# Mutations in a minibinder against YunG

## The starting interface

The starting design was a 66-residue, three-helix minibinder against YunG, a protein from Alphaproteobacteria. All structures and outcomes described here were computed, and none was measured experimentally.

Target sequence: MMALALNELEGRLKSAWSVETATTWTRDNPALGQCSVTALVVNDLLGGRILKTRVGPNYHFYNLIDDTRIDLTSSQFGGQIAYEDLPASRDDAFGDTTFKQYQALRRALFLETHSAGCCSFPTLG

Starting design: DFKTVMRLQEELFSLLLEGKYKEARKLFKEFEREYKEFLGSGKAINTPNERDMAEFYQEAKALFNN

Predicted starting complex, target first:
């Protein structure tokens, strides 16, 4: 897995996150509440496993790909967190998000990827 | 069970998103059969994912019955 591909994916996720993918979304903290739905979609795209750790009273979800921890929603936190790397399933993540929110993220990413691969729709976006 | 139906829902959604409508129509028949079996089992407890699946089913059914 290439670091360039992860940087591109992170940027696309930031553009794709919305109140439709998690009700906690804000312009100033677009990753807030997005961890479970993002872990599901990253698992779809890159394979690997889903992991979780406790952050306060809640679980935080992220990915393990080629033995590398990948947490594309860590920006929602104000500092470093402790990673317990507990095993998690897609069912665990779907306990923290809904299929409708998952669909919203899948659709938003598909449109970005399809538009980028087909033609330059509003490039000033 | 519900997890099995959710797996079918995920697959069907992916086929529809990618425009693979022939494959999606075939998978829809399996999804519909398993979903109706789940509904008839009496195990539904009105979770958010159960409600989302019901909405998804009506949308997919409308697509394939026209």
């Amino acid at each position: 897995m290439m670091a360039l591909a992860l940087n591109e994916l992170e940027g696309r996720l930031k553009s794709a996150w919305s109140v439709e993918t998690a009700t906690t979304w804000t312009r100033d903290n677009p990753a807030l509440g997005q961890c479970s739905v993002t872990a599901l979609v990253v698992n779809d795209l890159l394979g690997g496993r889903i992991l979780k750790t406790r952050v306060g009273p809640n679980y935080h979800f992220y990915n393990l790909i080629d033995d590398t921890r990948i947490d594309l929603t860590s920006s929602q936190f104000g500092g470093q967190i402790a990673y317990e790397d507990l095993p998690a399933s897609r069912d665990d993540a779907f306990g923290d998000t809904t299929f409708k929110q998952y669909q919203a993220l899948r659709r938003a990413l598909f449109l970005e990827t399809h538009s980028a691969g087909c033609c330059s729709f509003p490039t000033l976006g | 069970d519900f997890k099995t139906v959710m797996r079918l829902q995920e697959e069907l959604f992916s086929l529809l998103l990618e425009g693979k409508y022939k494959e999606a129509r075939k998978l829809f028949k399996e999804f519909e059969r398993e979903y109706k079996e789940f509904l008839g089992s009496g195990k539904a407890i009105n979770t958010p994912n159960e409600r989302d699946m019901a909405e998804f089913y009506q949308e997919a059914k409308a697509l394939f019955n026209n």

The binder met the target with helices 1 and 3. Helix 1 ran from target Arg90 and Asp91, past the aromatic rings of Phe94 and Phe99, to Arg106, Arg107 and Phe110. On helix 3, binder Asn49 and Asp52 hydrogen-bonded to the target backbone, and binder Glu55 formed a salt bridge with target Lys100.

## Helix 1 and its surroundings

The first design carried E10I. Binder Glu10 had formed a salt bridge with target Arg90 and rested against Phe94 and Phe99, close to the like charge of Asp44. The variant was predicted to bind about as tightly as the starting design, which remained the running best. Ile10 kept both phenylalanine contacts and added target Tyr102, while binder Phe56 reached target Phe99. Added nonpolar contact and relief of charge repulsion may have offset the lost salt bridge.

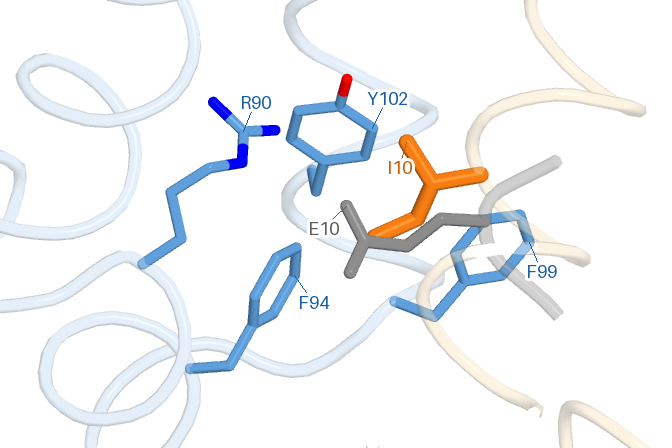
E10I beside target Arg90, Phe94, Phe99 and Tyr102, with the old side chain in gray, the new one in orange and target residues in blue. These views use one predicted model apiece and draw its polar contacts as dashes; the text counts only contacts that most of the models share.

The next design was K3M+L17N+D52L+E55M. Binder Lys3 had paired with target Asp91, Leu17 had lain against target Arg106, Arg107 and Phe110, and Asp52 and Glu55 had held the backbone and side chain of target Lys100, respectively. Relative to the running best, these mutations made the predicted interaction far weaker. The binder could not be placed reliably, so its new contacts were unknown. Losing salt bridges and a hydrophobic contact together was a plausible cause, but no single mutation could be blamed.

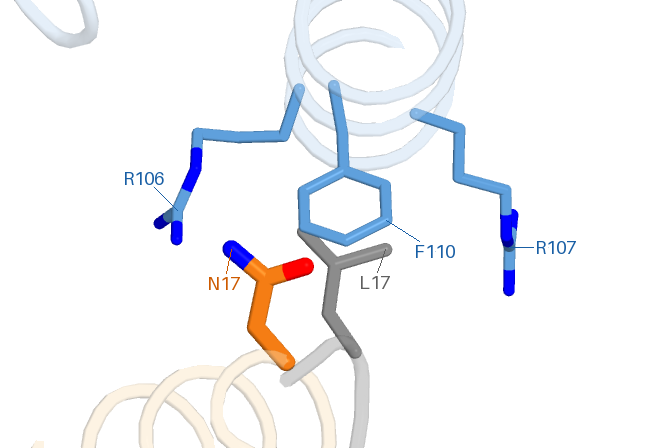
L17N, overlaid on the earlier design's pose, with target Arg106, Arg107 and Phe110.

K22R altered a helix 2 lysine that had no persistent contact with the target. Introducing it left the predicted affinity essentially unchanged, and it was not kept. Arg22 also stayed clear of the target, as expected for a charge-preserving exchange outside the interface.

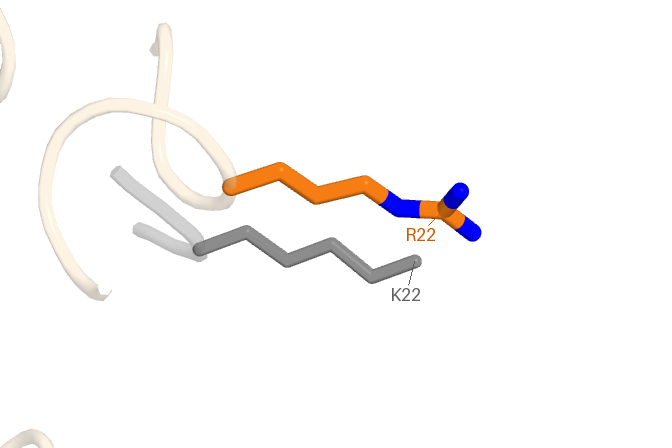
K22R, with no target residue near enough to draw.

K3E+Q9L+E10T+S14E lay entirely in helix 1. Binder Lys3 and Glu10 had formed salt bridges with target Asp91 and Arg90, Gln9 had touched target Phe99, and Ser14 had hydrogen-bonded to target Arg106. The modelled complex was far less tightly bound than that of the running best and had no well-defined arrangement. Removing both salt bridges and putting a negative charge near Asp91 may have contributed, although the individual effects were not separated.

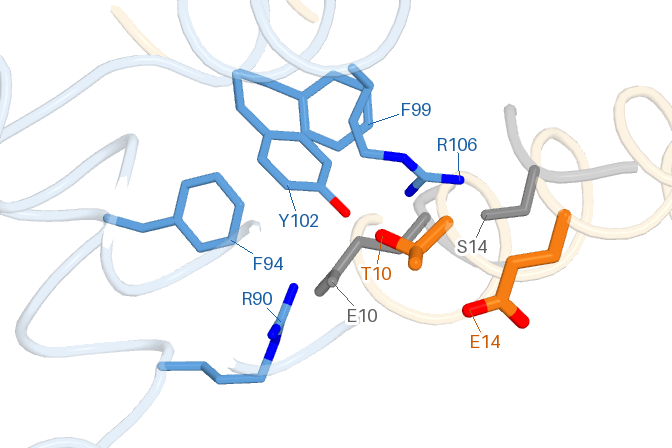
E10T and S14E, overlaid on the earlier design's pose, with target Arg90, Phe94, Phe99, Tyr102 and Arg106.

M6L replaced the helix 1 methionine that lay against target Phe94. In models of the complex, this variant bound far less favorably than the running best. No dependable pose emerged to show why. Both side chains are hydrophobic, which suggested that shape mattered: flexible, unbranched methionine may fit against the ring where branched leucine cannot.

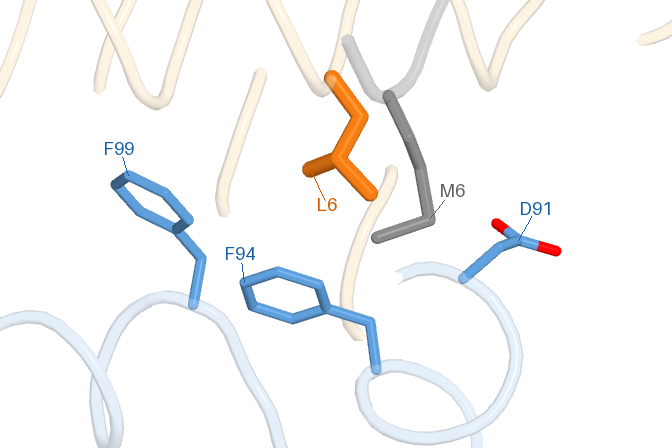
M6L with target Asp91, Phe94 and Phe99.

Q9A shortened the helix 1 glutamine that touched target Phe99. The variant was predicted to bind far more tightly and became the running best. Ala9 still touched Phe99, and binder Met6, Met53 and Phe56 now joined it. Binder Glu10 and Phe13 lost contact with that ring, as did Leu17 with target Arg107. Removing a long polar side chain probably let Phe99 settle into a hydrophobic pocket between helices 1 and 3.

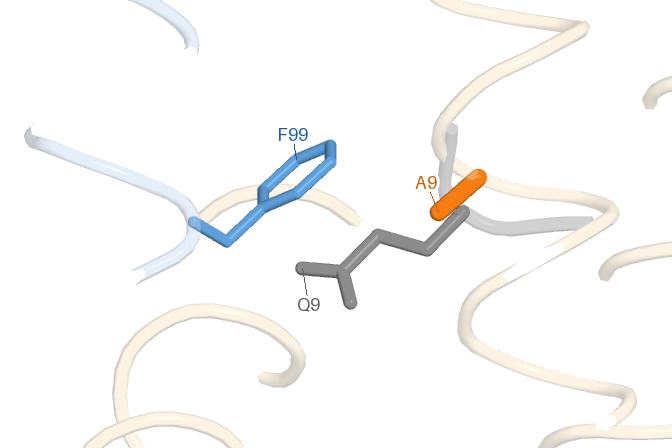
Q9A with target Phe99.

E10Q+L16V+M53I+A60Q was made on the Ala9 design. There, binder Glu10 had paired with target Arg90 and touched Phe94, Leu16 had touched target Phe121, Met53 had touched target Phe99, and Ala60 had no regular partner. Relative to the running best, the combination made the predicted interaction stronger, and all four mutations were carried forward.

Gln10 hydrogen-bonded to Arg90 and contacted both Phe94 and Phe99. Ile53 retained the Phe99 contact, whereas Val16 and Gln60 made no lasting contact. Removing the negative charge near target Asp44 while still engaging Arg90 may have helped, but no design isolated that effect.

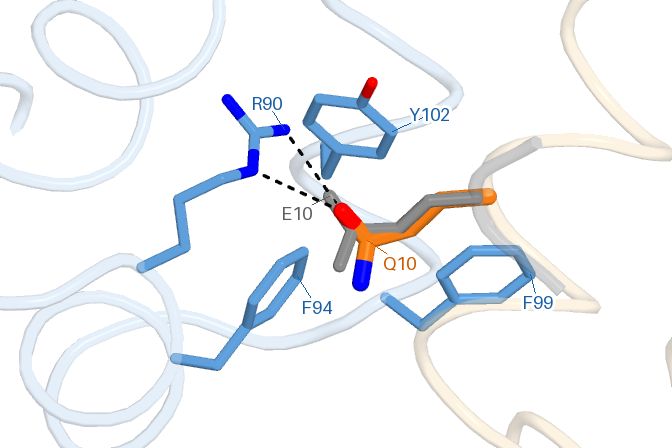
E10Q with target Arg90, Phe94, Phe99 and Tyr102.

## Helix 2 and the loops

K36L replaced a helix 2 lysine that lay outside the interface. Introducing it left the computed affinity about where it was, and the running best stood. Leu36 found no target partner either, so its hydrophobicity presumably added nothing to binding.

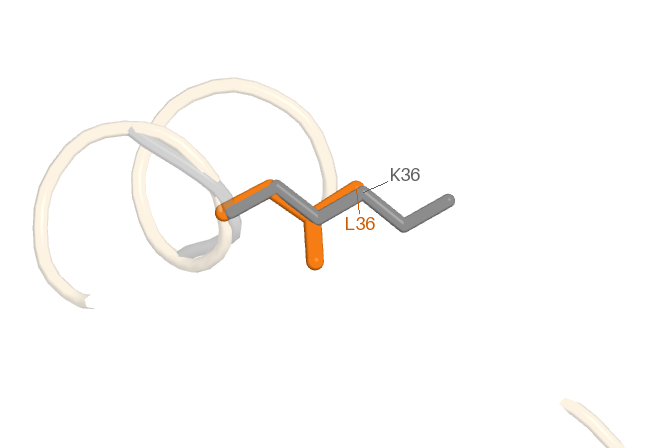
K36L, with no target residue close enough to show.

N46D placed a negative charge at a binder loop position without stable target contacts. The complex was predicted to be about as tight as that of the running best, and Asn46 was retained. Asp46 apparently lay too far from the target's basic residues to pair with them.

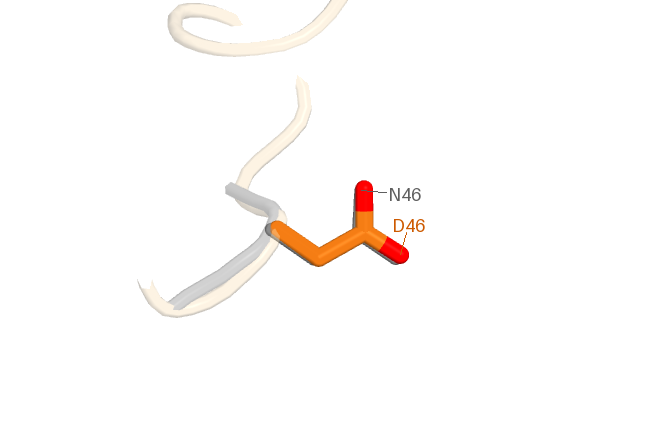
N46D, with no target residue within drawing range.

K43E reversed the charge of another binder loop residue that had not engaged the target. In the modelled complex, the variant bound about as favorably as the running best and was not adopted. Glu43 likewise lacked a partner, suggesting that charge mattered little here.

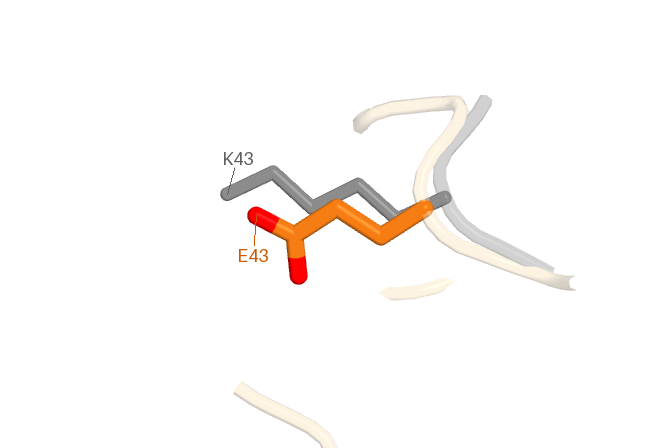
K43E, with no target residue near enough to appear.

D1S changed the binder's N-terminal residue, which had no consistent target contact. The variant was predicted to bind about as tightly as the running best, so Asp1 stayed. Ser1 also remained uninvolved, which probably explained the similar result.

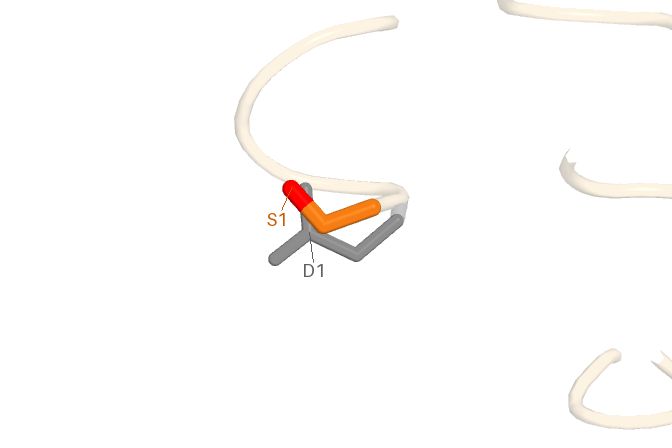
D1S, with no target residue close enough to include.

## The shared face of helices 1 and 3

F56L replaced the helix 3 phenylalanine that rested against target Phe99. Relative to the running best, it made the predicted interaction far weaker. The binder's position became uncertain, leaving no new contacts to interpret. The smaller, nonaromatic leucine may have been unable to complete the pocket around Phe99.

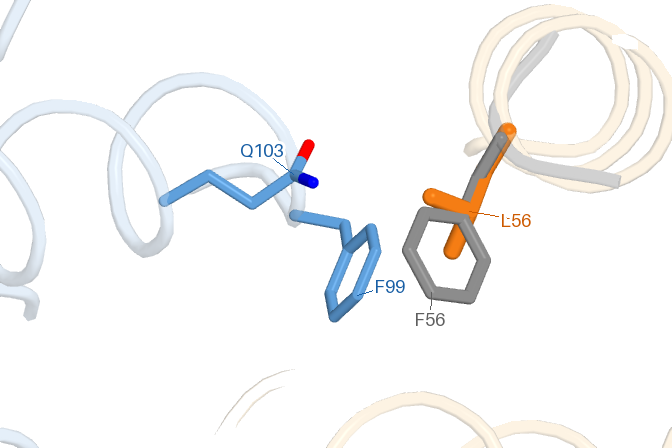
F56L, overlaid on the earlier design's pose, with target Phe99 and Gln103.

A9W+F13L+I53L+E55F altered both helices. Binder Ala9 and Ile53 had touched target Phe99, Phe13 had lain against target Gln103, Arg106 and Arg107, and Glu55 had paired with target Lys100. Introducing these mutations greatly decreased the predicted affinity, and no trustworthy bound structure resulted. Tryptophan may have filled the space that alanine left for Phe99, consistent with Q9A, but the other mutations could also have contributed.

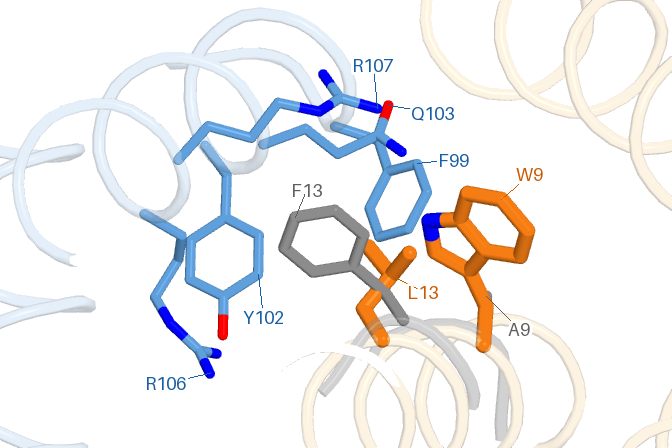
F13L and A9W, overlaid on the earlier design's pose, with target Phe99, Tyr102, Gln103, Arg106 and Arg107.

N49S shortened the helix 3 asparagine that hydrogen-bonded to the backbone of target Phe94 and Phe99. The complex was predicted to be less tight than that of the running best, and Asn49 was kept. Ser49 only grazed target Thr97, Thr98 and Phe99, and binder Asp52 lost a hydrogen bond to Thr98. Serine was probably too short to replace an amide that can donate and accept hydrogen bonds through separate atoms.

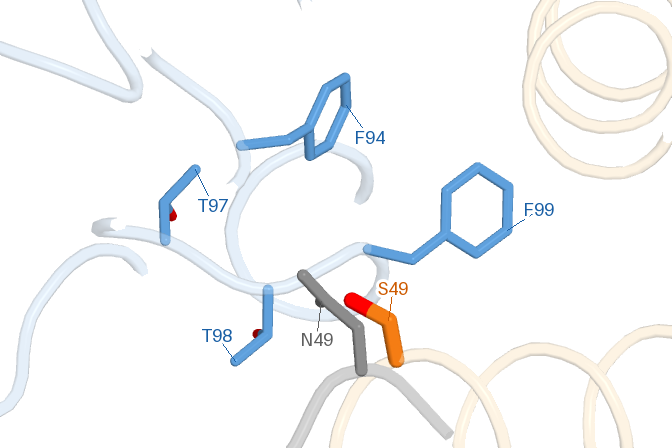
N49S with target Phe94, Thr97, Thr98 and Phe99.

E55R reversed the charge of the helix 3 glutamate paired with target Lys100. In models of the complex, the variant bound about as favorably as the running best and was not carried forward. Arg55 made no sustained target contact. The lost salt bridge therefore seemed to contribute little, as is common for ion pairs exposed to water.

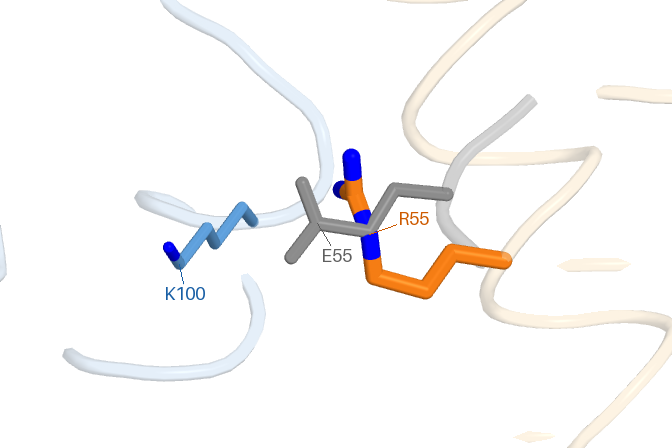
E55R with target Lys100.

Q10W replaced the helix 1 glutamine that hydrogen-bonded to target Arg90 and touched Phe94 and Phe99. The variant was predicted to bind about as tightly as the running best, and Gln10 remained. Trp10 lay against target Arg90, Phe94 and Tyr102, and binder Phe13 also reached Tyr102. This packing may have compensated for the lost hydrogen bond and Phe99 contact.

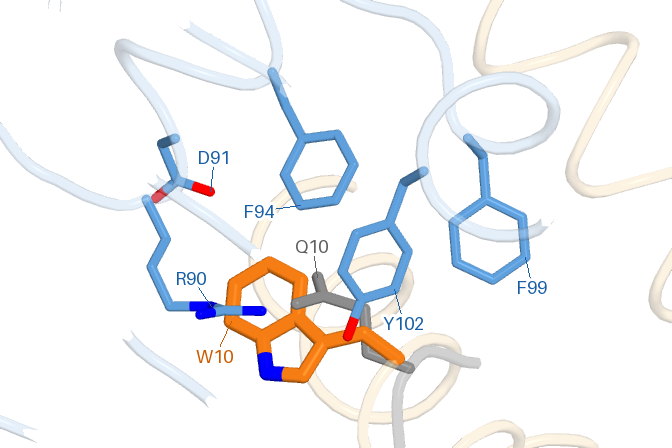
Q10W with target Arg90, Asp91, Phe94, Phe99 and Tyr102.

## The interface as a whole

The best design overall carried Q9A+E10Q+L16V+M53I+A60Q. It was predicted to bind far more tightly than the starting design, and its interface was modelled with confidence.

Final design: DFKTVMRLAQELFSLVLEGKYKEARKLFKEFEREYKEFLGSGKAINTPNERDIAEFYQEQKALFNN

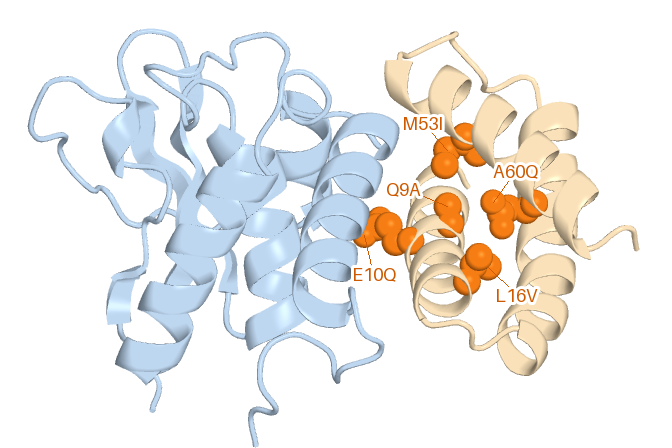
The final complex, with the target in pale blue, the binder in pale orange and side chains that differ from the start as orange spheres.

The predictions favored a hydrophobic pocket for target Phe99, with a small alanine at binder position 9, a flexible methionine at 6, an aromatic ring at 56 and a nonpolar residue at 53. They also favored the backbone hydrogen bonds made by binder Asn49. Binder Lys3, Phe13, Ser14, Leu17 and Asp52 supplied the surrounding contacts, although none was tested alone.

Position 10 tolerated varied side chains, with neutral glutamine present in the best design. The Glu55 salt bridge appeared dispensable, and single mutations away from the interface made little predicted difference. The changes to avoid were leucine at 6 or 56, serine at 49 and, probably, any bulky side chain at 9.